The target is a putative enzyme related to lactoylglutathione lyase, from Micrococcales.

Target sequence: MSAQISYWILYVADTARAVDFFGPVMGWTFSEPGSAGGNHVLESDPWGSIAPLPPGQEPSRAVAAAFAPDDVDAALAQVRKCGGTVVSDQSGDDFYGRWAECIDDQSTHFALFAPAAGVK

Starting minibinder: SIEEEIERLVDQLMPLFQPVLQRLAADAAKNGSDSQEEFKYIVALQYGFKDEDFRKRAAEEAEKLFEKILKKFPDDEDVKEAYRLIKEIKKLLQ

Predicted starting complex, target first:
């Protein structure tokens, strides 16, 4: 039996701004901030949070997290509406699916993903 | 059975994708490299390995991908073991 992923964290410059961004983009709702300043994502399984970057750290320029919203087009529209940037949108192949690279309003890099049609 | 053996190998492979993804993201952040593309492909491969109808194609694509990843990180134990498992799965699916 292998270990399961128990928890994930997305590090951002400002968590209140990230709540305003990722809420509409991902359809997430959030706990109140904890004592360490992070917000738990109520919809996530496995459990996860948005947390402030450690002091002195810049956001990574690499995508280290990919999220699979139910409707990638709707999520991309929200990225733009909320002040983010869609860097690329590699749409529609019969195996690799859809991959869209995004940046939020705070230089946080992430991706939106959908599996290819028929992949379950 | 062969089907049971394939499932067992897939179960061993899947957790190894996480440390490989971490290695690729770190390399992409440091070097601005094609490791970002490899990260993207592994995200999709995880879905392909879990779906029996796409597993054979996933194994074929993963073998090609891990040949490249192994050249970048030839001493990485997770990369080496994932590659070994991918080849074994591919062989059994033939």
């Amino acid at each position: 039996m292998s270990a399961q992923i128990s928890y994930w964290i997305l590090y951002v410059a400002d968590t209140a701004r990230a709540v305003d961004f990722f809420g509409p983009v991902m359809g997430w709702t959030f706990s109140e901030p904890g004592s360490a300043g992070g917000n738990h994502v109520l919809e996530s399984d496995p459990w996860g949070s948005i947390a402030p970057l450690p002091p002195g750290q810049e956001p990574s320029r690499a995508v280290a997290a990919a999220f699979a919203p139910d409707d990638v087009d709707a999520a991309l529209a929200q990225v733009r509406k909320c002040g983010g940037t869609v860097v690329s949108d590699q749409s529609g192949d019969d195996f690799y699916g859809r991959w869209a690279e995004c940046i939020d309003d705070q230089s946080t890099h992430f991706a939106l993903f959908a599996p290819a049609a028929g992949v379950k | 059975s062969i089907e049971e053996e394939i499932e067992r190998l897939v179960d061993q492979l899947m957790p190894l994708f996480q440390p490989v993804l971490q290695r690729l993201a770190a390399d992409a952040a440091k070097n601005g490299s094609d490791s970002q593309e490899e990260f993207k492909y592994i995200v999709a491969l995880q879905y392909g390995f879990k779906d029996e109808d796409f597993r054979k194609r996933a194994a074929e694509e993963a073998e090609k991908l891990f040949e490249k990843i192994l050249k970048k990180f030839p001493d990485d134990e997770d990369v080496k073991e994932a590659y070994r498992l991918i080849k074994e799965i591919k062989k059994l699916l033939q």

Every structure here, and every effect of a sequence change, comes from computational prediction rather than measurement.

Round 1 pairs K40->G, in the binder's second helix, with D51->N in the following loop. K40 hydrogen bonds to target Q90 and lies against target W99, while D51 hydrogen bonds to the backbone of target K120. Predicted affinity falls, so the starting design remains the current lead. The variant cannot be placed reliably on the target, and either substitution could be responsible.

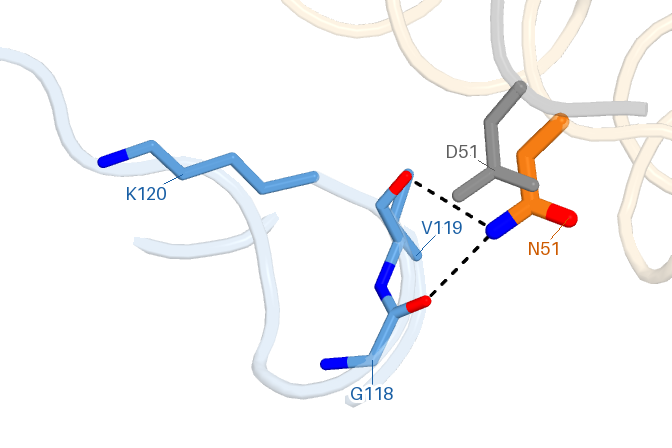
D51->N beside target G118, V119 and K120, with the old side chain gray, the new one orange and target residues blue. The close-ups each come from a single predicted structure, whose polar contacts are dashed; the text counts only contacts that most of the models share.

Round 2 tries K40->Y alone, putting an aromatic ring where lysine meets target Q90 and W99. This is predicted to diminish binding. No dependable bound structure emerges, but a rigid ring probably cannot reproduce lysine's flexible reach to Q90.

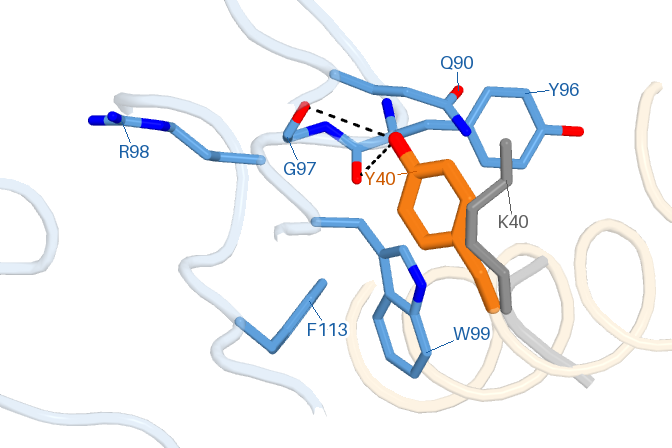
K40->Y with target Q90, Y96, W99 and F113.

Round 3 makes Y41->I and A44->S in the second helix. Both original residues touch target Y96, and A44 also meets target F113. Predicted affinity drops, and the binding mode becomes uncertain. Serine may be too polar for that aromatic patch, though its effect cannot be separated from isoleucine's.

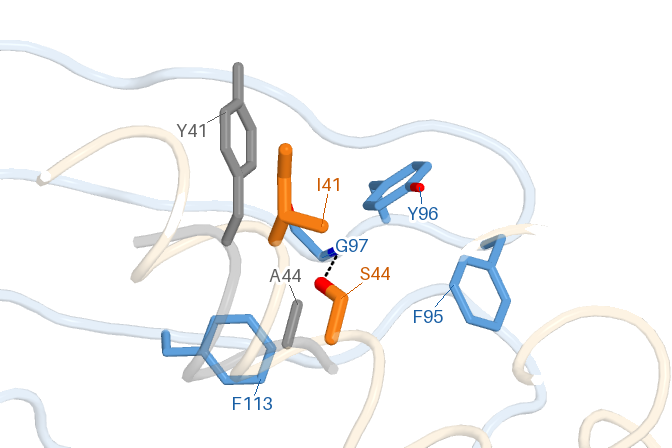
Y41->I and A44->S near target F95, Y96 and F113.

In round 4, Y41->F removes only the hydroxyl from the ring resting on target Y96. Binding is predicted to weaken. A polar tip may be useful here, but with no trustworthy complex, the contacts do not explain the loss.

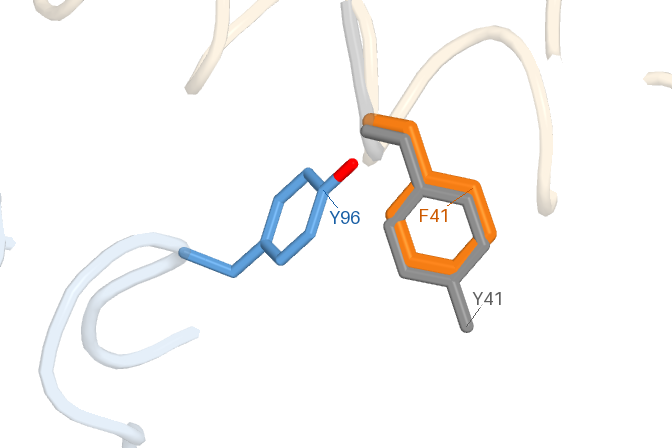
Y41->F next to target Y96.

Round 5 combines G32->M, at a loop position grazing target R61, with Y47->V, where the second helix contacts target F113 and P115. The pair lowers predicted affinity and leaves the binder's placement unclear. Valine may be too short to cover that surface, or the loop may need glycine's flexibility.

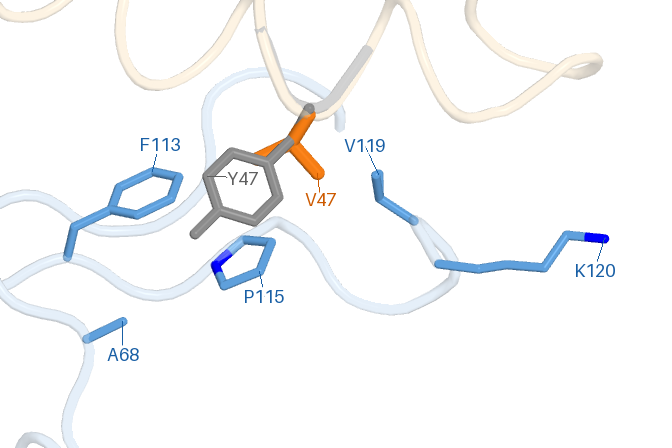
Y47->V with target A68, F113 and P115.

Round 6 tests K40->L, exchanging the lysine at target Q90 and W99 for a branched hydrocarbon. Predicted affinity falls sharply, and the starting design is still the current lead. There is no reliable structure to inspect, but leucine's inability to hydrogen bond with Q90 is a likely cause.

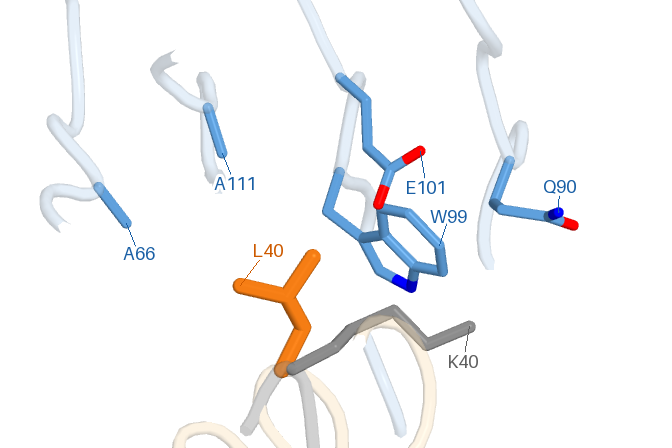
K40->L among target Q90, W99 and E101.

Round 7 brings Y41->K and G48->L to the second helix. Y41 rests on target Y96, while G48 hardly reaches target F95 and V119. Predicted affinity rises, and this becomes the current lead. K41 keeps the Y96 contact, and L48 now nestles against F95 and V119. Elsewhere, binder R57 loses its salt bridge to target D94, binder A58 its packing against F95, and binder E61 its hydrogen bond to Y96. Filling a hydrophobic gap with leucine plausibly outweighs those losses, although neither substitution is tested alone.

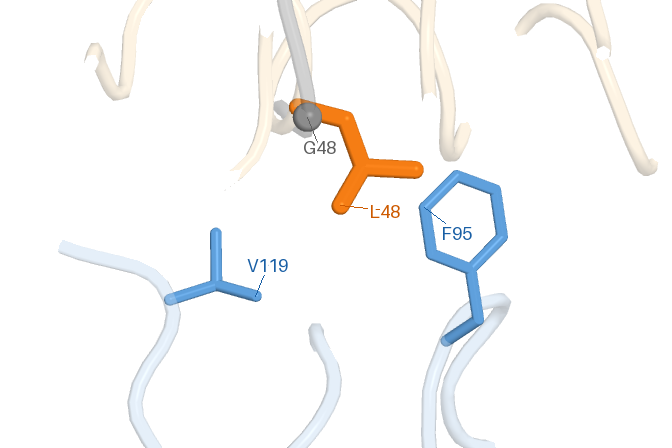
G48->L with target F95 and V119.

Round 8 makes D11->E in the first helix, where aspartate only brushes target S2. Predicted affinity is essentially unchanged, and the substitution is not kept. Glutamate makes the same marginal contact, which suggests this position contributes little.

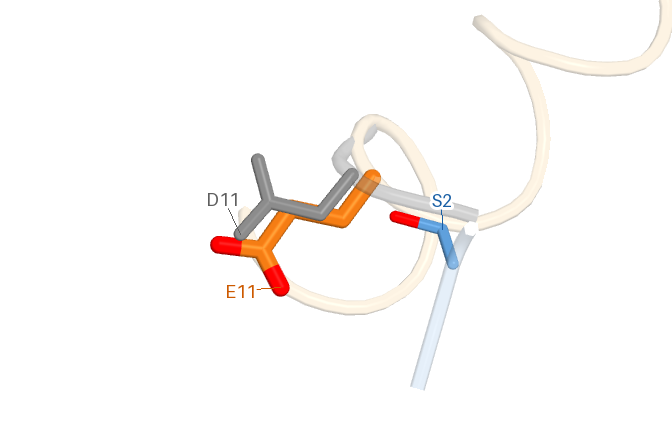
D11->E near target S2.

Round 9 joins Q18->E in the first helix to A58->M in the third. Q18 sits against target I5, and A58 now just skims target F95. Together they are predicted to diminish binding greatly, with no convincing bound arrangement. A charge beside hydrophobic I5 could be costly, as could extra bulk at binder position 58.

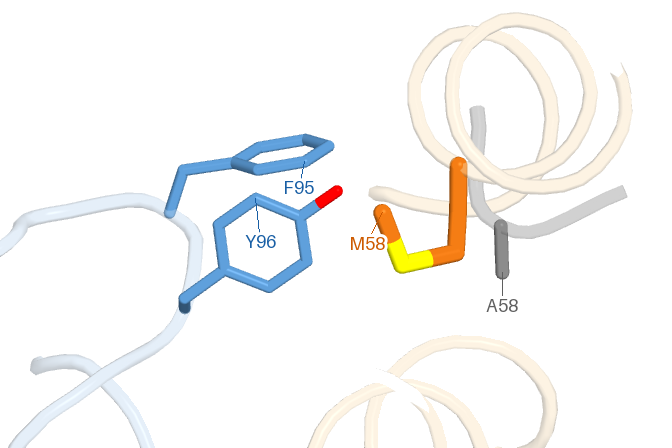
A58->M beside target F95 and Y96.

Round 10 introduces A29->D in the first helix, at a residue whose backbone hydrogen bonds to target R61. The change is predicted to boost binding and joins the current lead. D29 retains that bond, adds one to the backbone of R61 and contacts target S60. A short polar side chain seems well suited to this target loop and its positively charged arginine.

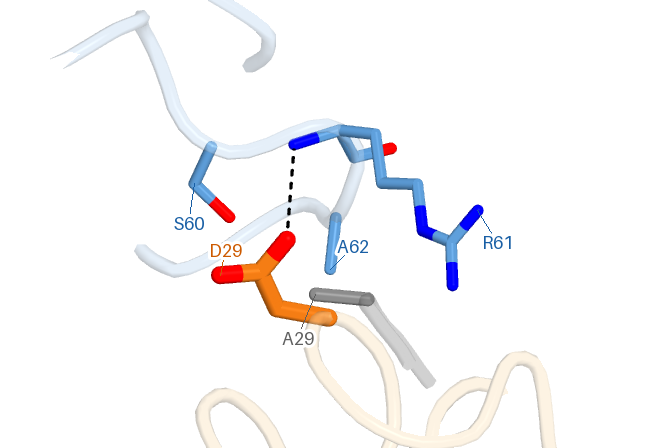
A29->D with target S60, R61 and A62.

Round 11 couples N31->D, a first-helix position with no lasting target contact, to K40->L at target Q90 and W99. Predicted affinity plunges. L40 still touches W99 but has no bond to Q90, while binder D29 loses target S60 and binder F39 loses W99. D31 remains unengaged. Given round 6, the leucine is the likelier cause.

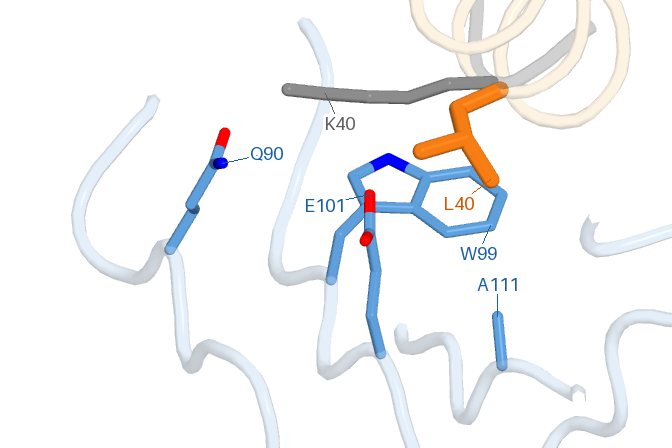
K40->L with target Q90, W99, E101 and A111.

Round 12 tries P15->H in the first helix, barely within reach of target S2, and L48->W, where leucine meets target F95 and V119. A large fall in predicted affinity follows. H15 packs and hydrogen bonds with target Q4, and W48 keeps leucine's partners while adding target A116 and a bond to the F95 backbone. Binder L45 gains F95, but binder F54 loses it, and binder D51 loses V119. Tryptophan may be crowding its neighbors, so new contacts alone are a poor guide.

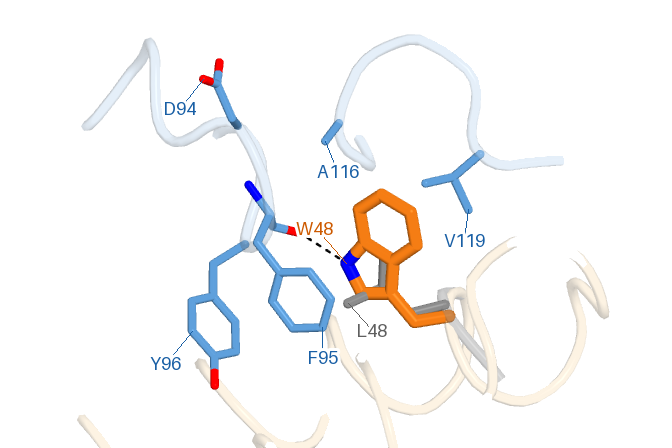
L48->W among target F95, A116 and V119.

Round 13 makes K40->S, at target Q90 and W99, and F54->L, where the third helix covers target F95, G118 and V119. Modelled binding is much weaker. S40 retains only W99, and L54 only V119. Binder Q36 and L45 pick up target A62 and Y96 respectively, while binder V43 and D51 lose target A66 and V119. Both replacements probably fall short of their predecessors' reach.

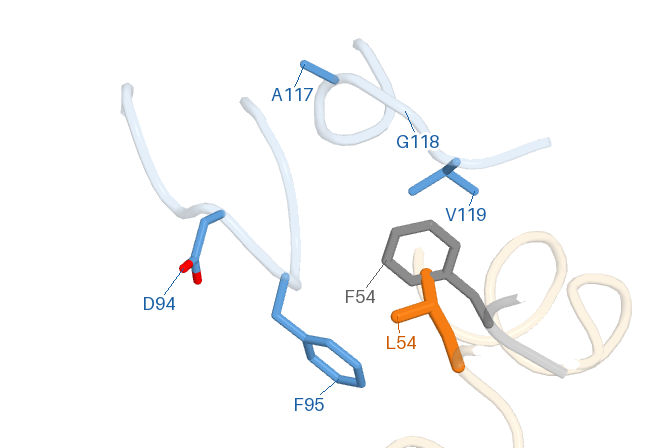
F54->L with target F95, G118 and V119.

Round 14 changes that same ring over target F95, G118 and V119 by itself, with F54->I. Predicted affinity falls. Isoleucine holds F95 and V119 but misses G118, suggesting that a broad, flat ring fits these loops better.

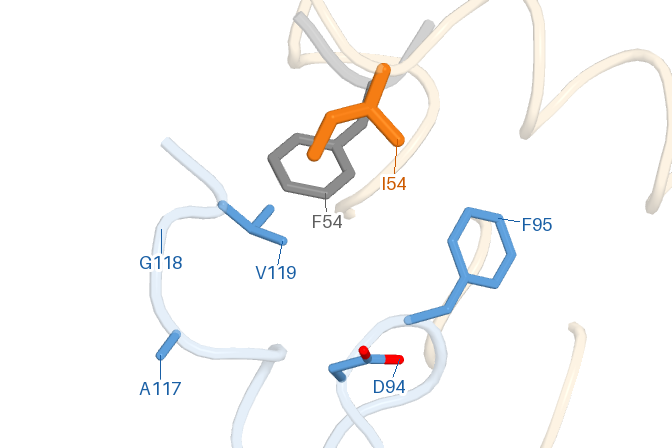
F54->I with target F95, G118 and V119.

In round 15, A58->F enlarges a third-helix residue at the fringe of target F95. This is predicted to diminish binding severely, leaving the round 10 design as the current lead. F58 still scarcely meets F95, while binder L45 gains F95 and binder D51 loses target V119. The ring may disturb nearby packing without adding a useful contact of its own.

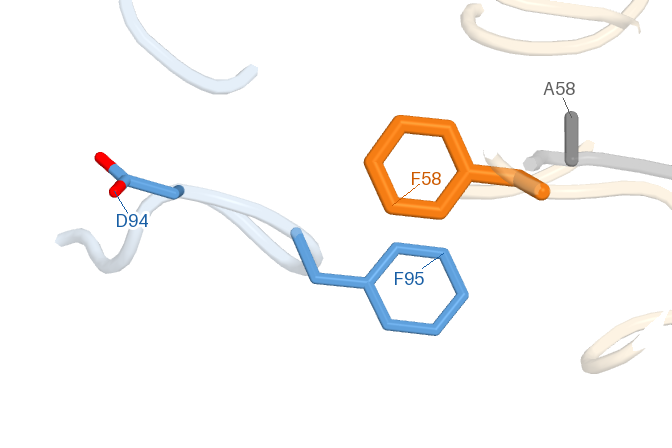
A58->F near target D94 and F95.

Round 16 combines D11->E, now without a steady target partner, and V43->F, where the second helix faces target A66, W99 and F113. Predicted affinity rises, and both enter the current lead. F43 has the same partners as valine, E11 stays unengaged, and binder L45 gains target Y96. Since D11->E was neutral in round 8, the gain probably comes from phenylalanine filling this aromatic site more fully.

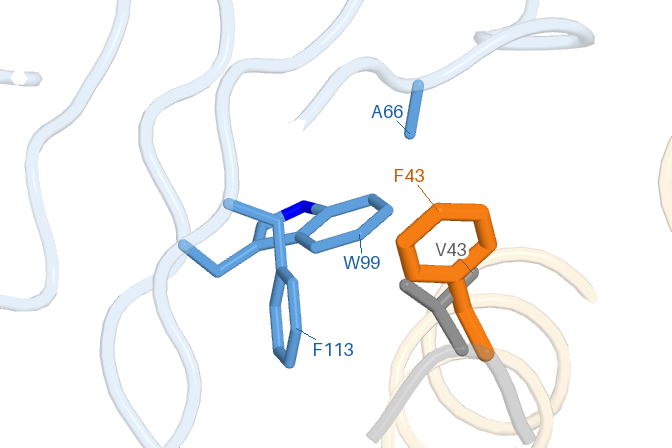
V43->F among target A66, W99 and F113.

Round 17 makes Q36->M and F43->D in the second helix. Q36 touches target V63 and hydrogen bonds to its backbone, while F43 lies against target A66, W99 and F113. Predicted affinity falls steeply, so neither is kept. No credible complex is found. Burying a charge among hydrophobic residues is probably costly, and methionine cannot replace glutamine's hydrogen bond.

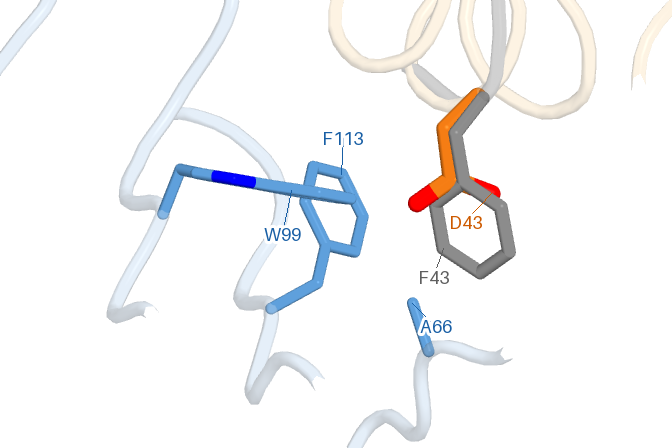
F43->D, laid onto the earlier design's pose, with target A66, W99 and F113.

The best design overall comes from round 16 and carries D11->E, A29->D, Y41->K, V43->F and G48->L. Its modelled interface is confident, and its predicted binding is far better than the starting design's.

Final sequence: SIEEEIERLVEQLMPLFQPVLQRLAADADKNGSDSQEEFKKIFALQYLFKDEDFRKRAAEEAEKLFEKILKKFPDDEDVKEAYRLIKEIKKLLQ

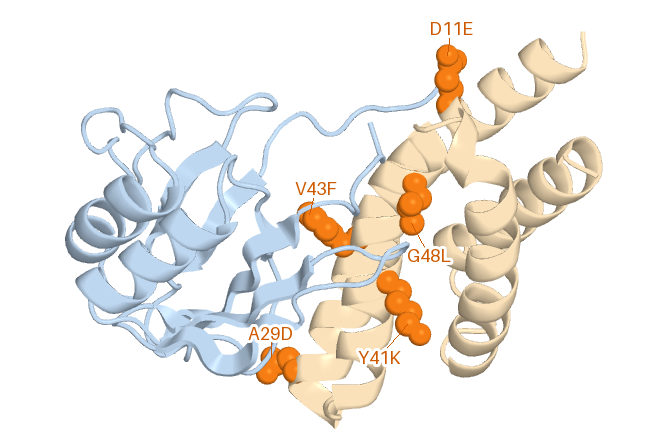
The final complex, with the target pale blue, the binder pale orange and side chains that differ from the start as orange spheres.

The predictions favor a binder whose second helix covers the target's aromatic surface. On the binder, that means phenylalanine at 43 against target A66, W99 and F113, and a medium-sized hydrophobic residue such as leucine at 48 against target F95 and V119. The third helix adds an aromatic ring at 54, spanning target F95, G118 and V119. The binder's small A44 and aromatic Y47 also look worth keeping, though they, like position 48, were only changed alongside other residues.

Around that core, the predictions favor specific polar contacts. Binder K40, reaching target Q90, is the best supported, since every variant replacing it fares worse. Aspartate at 29 engages target S60 and R61, and forms a salt bridge with R61 in the final model. Binder Q36 and D51 hydrogen bond to the target backbone at V63 and K120. The predictions argue against removing the lysine at 40, trading the ring at 54 for an aliphatic side chain or adding bulk at 58, and more tentatively against tryptophan at 48 or a negative charge at 43.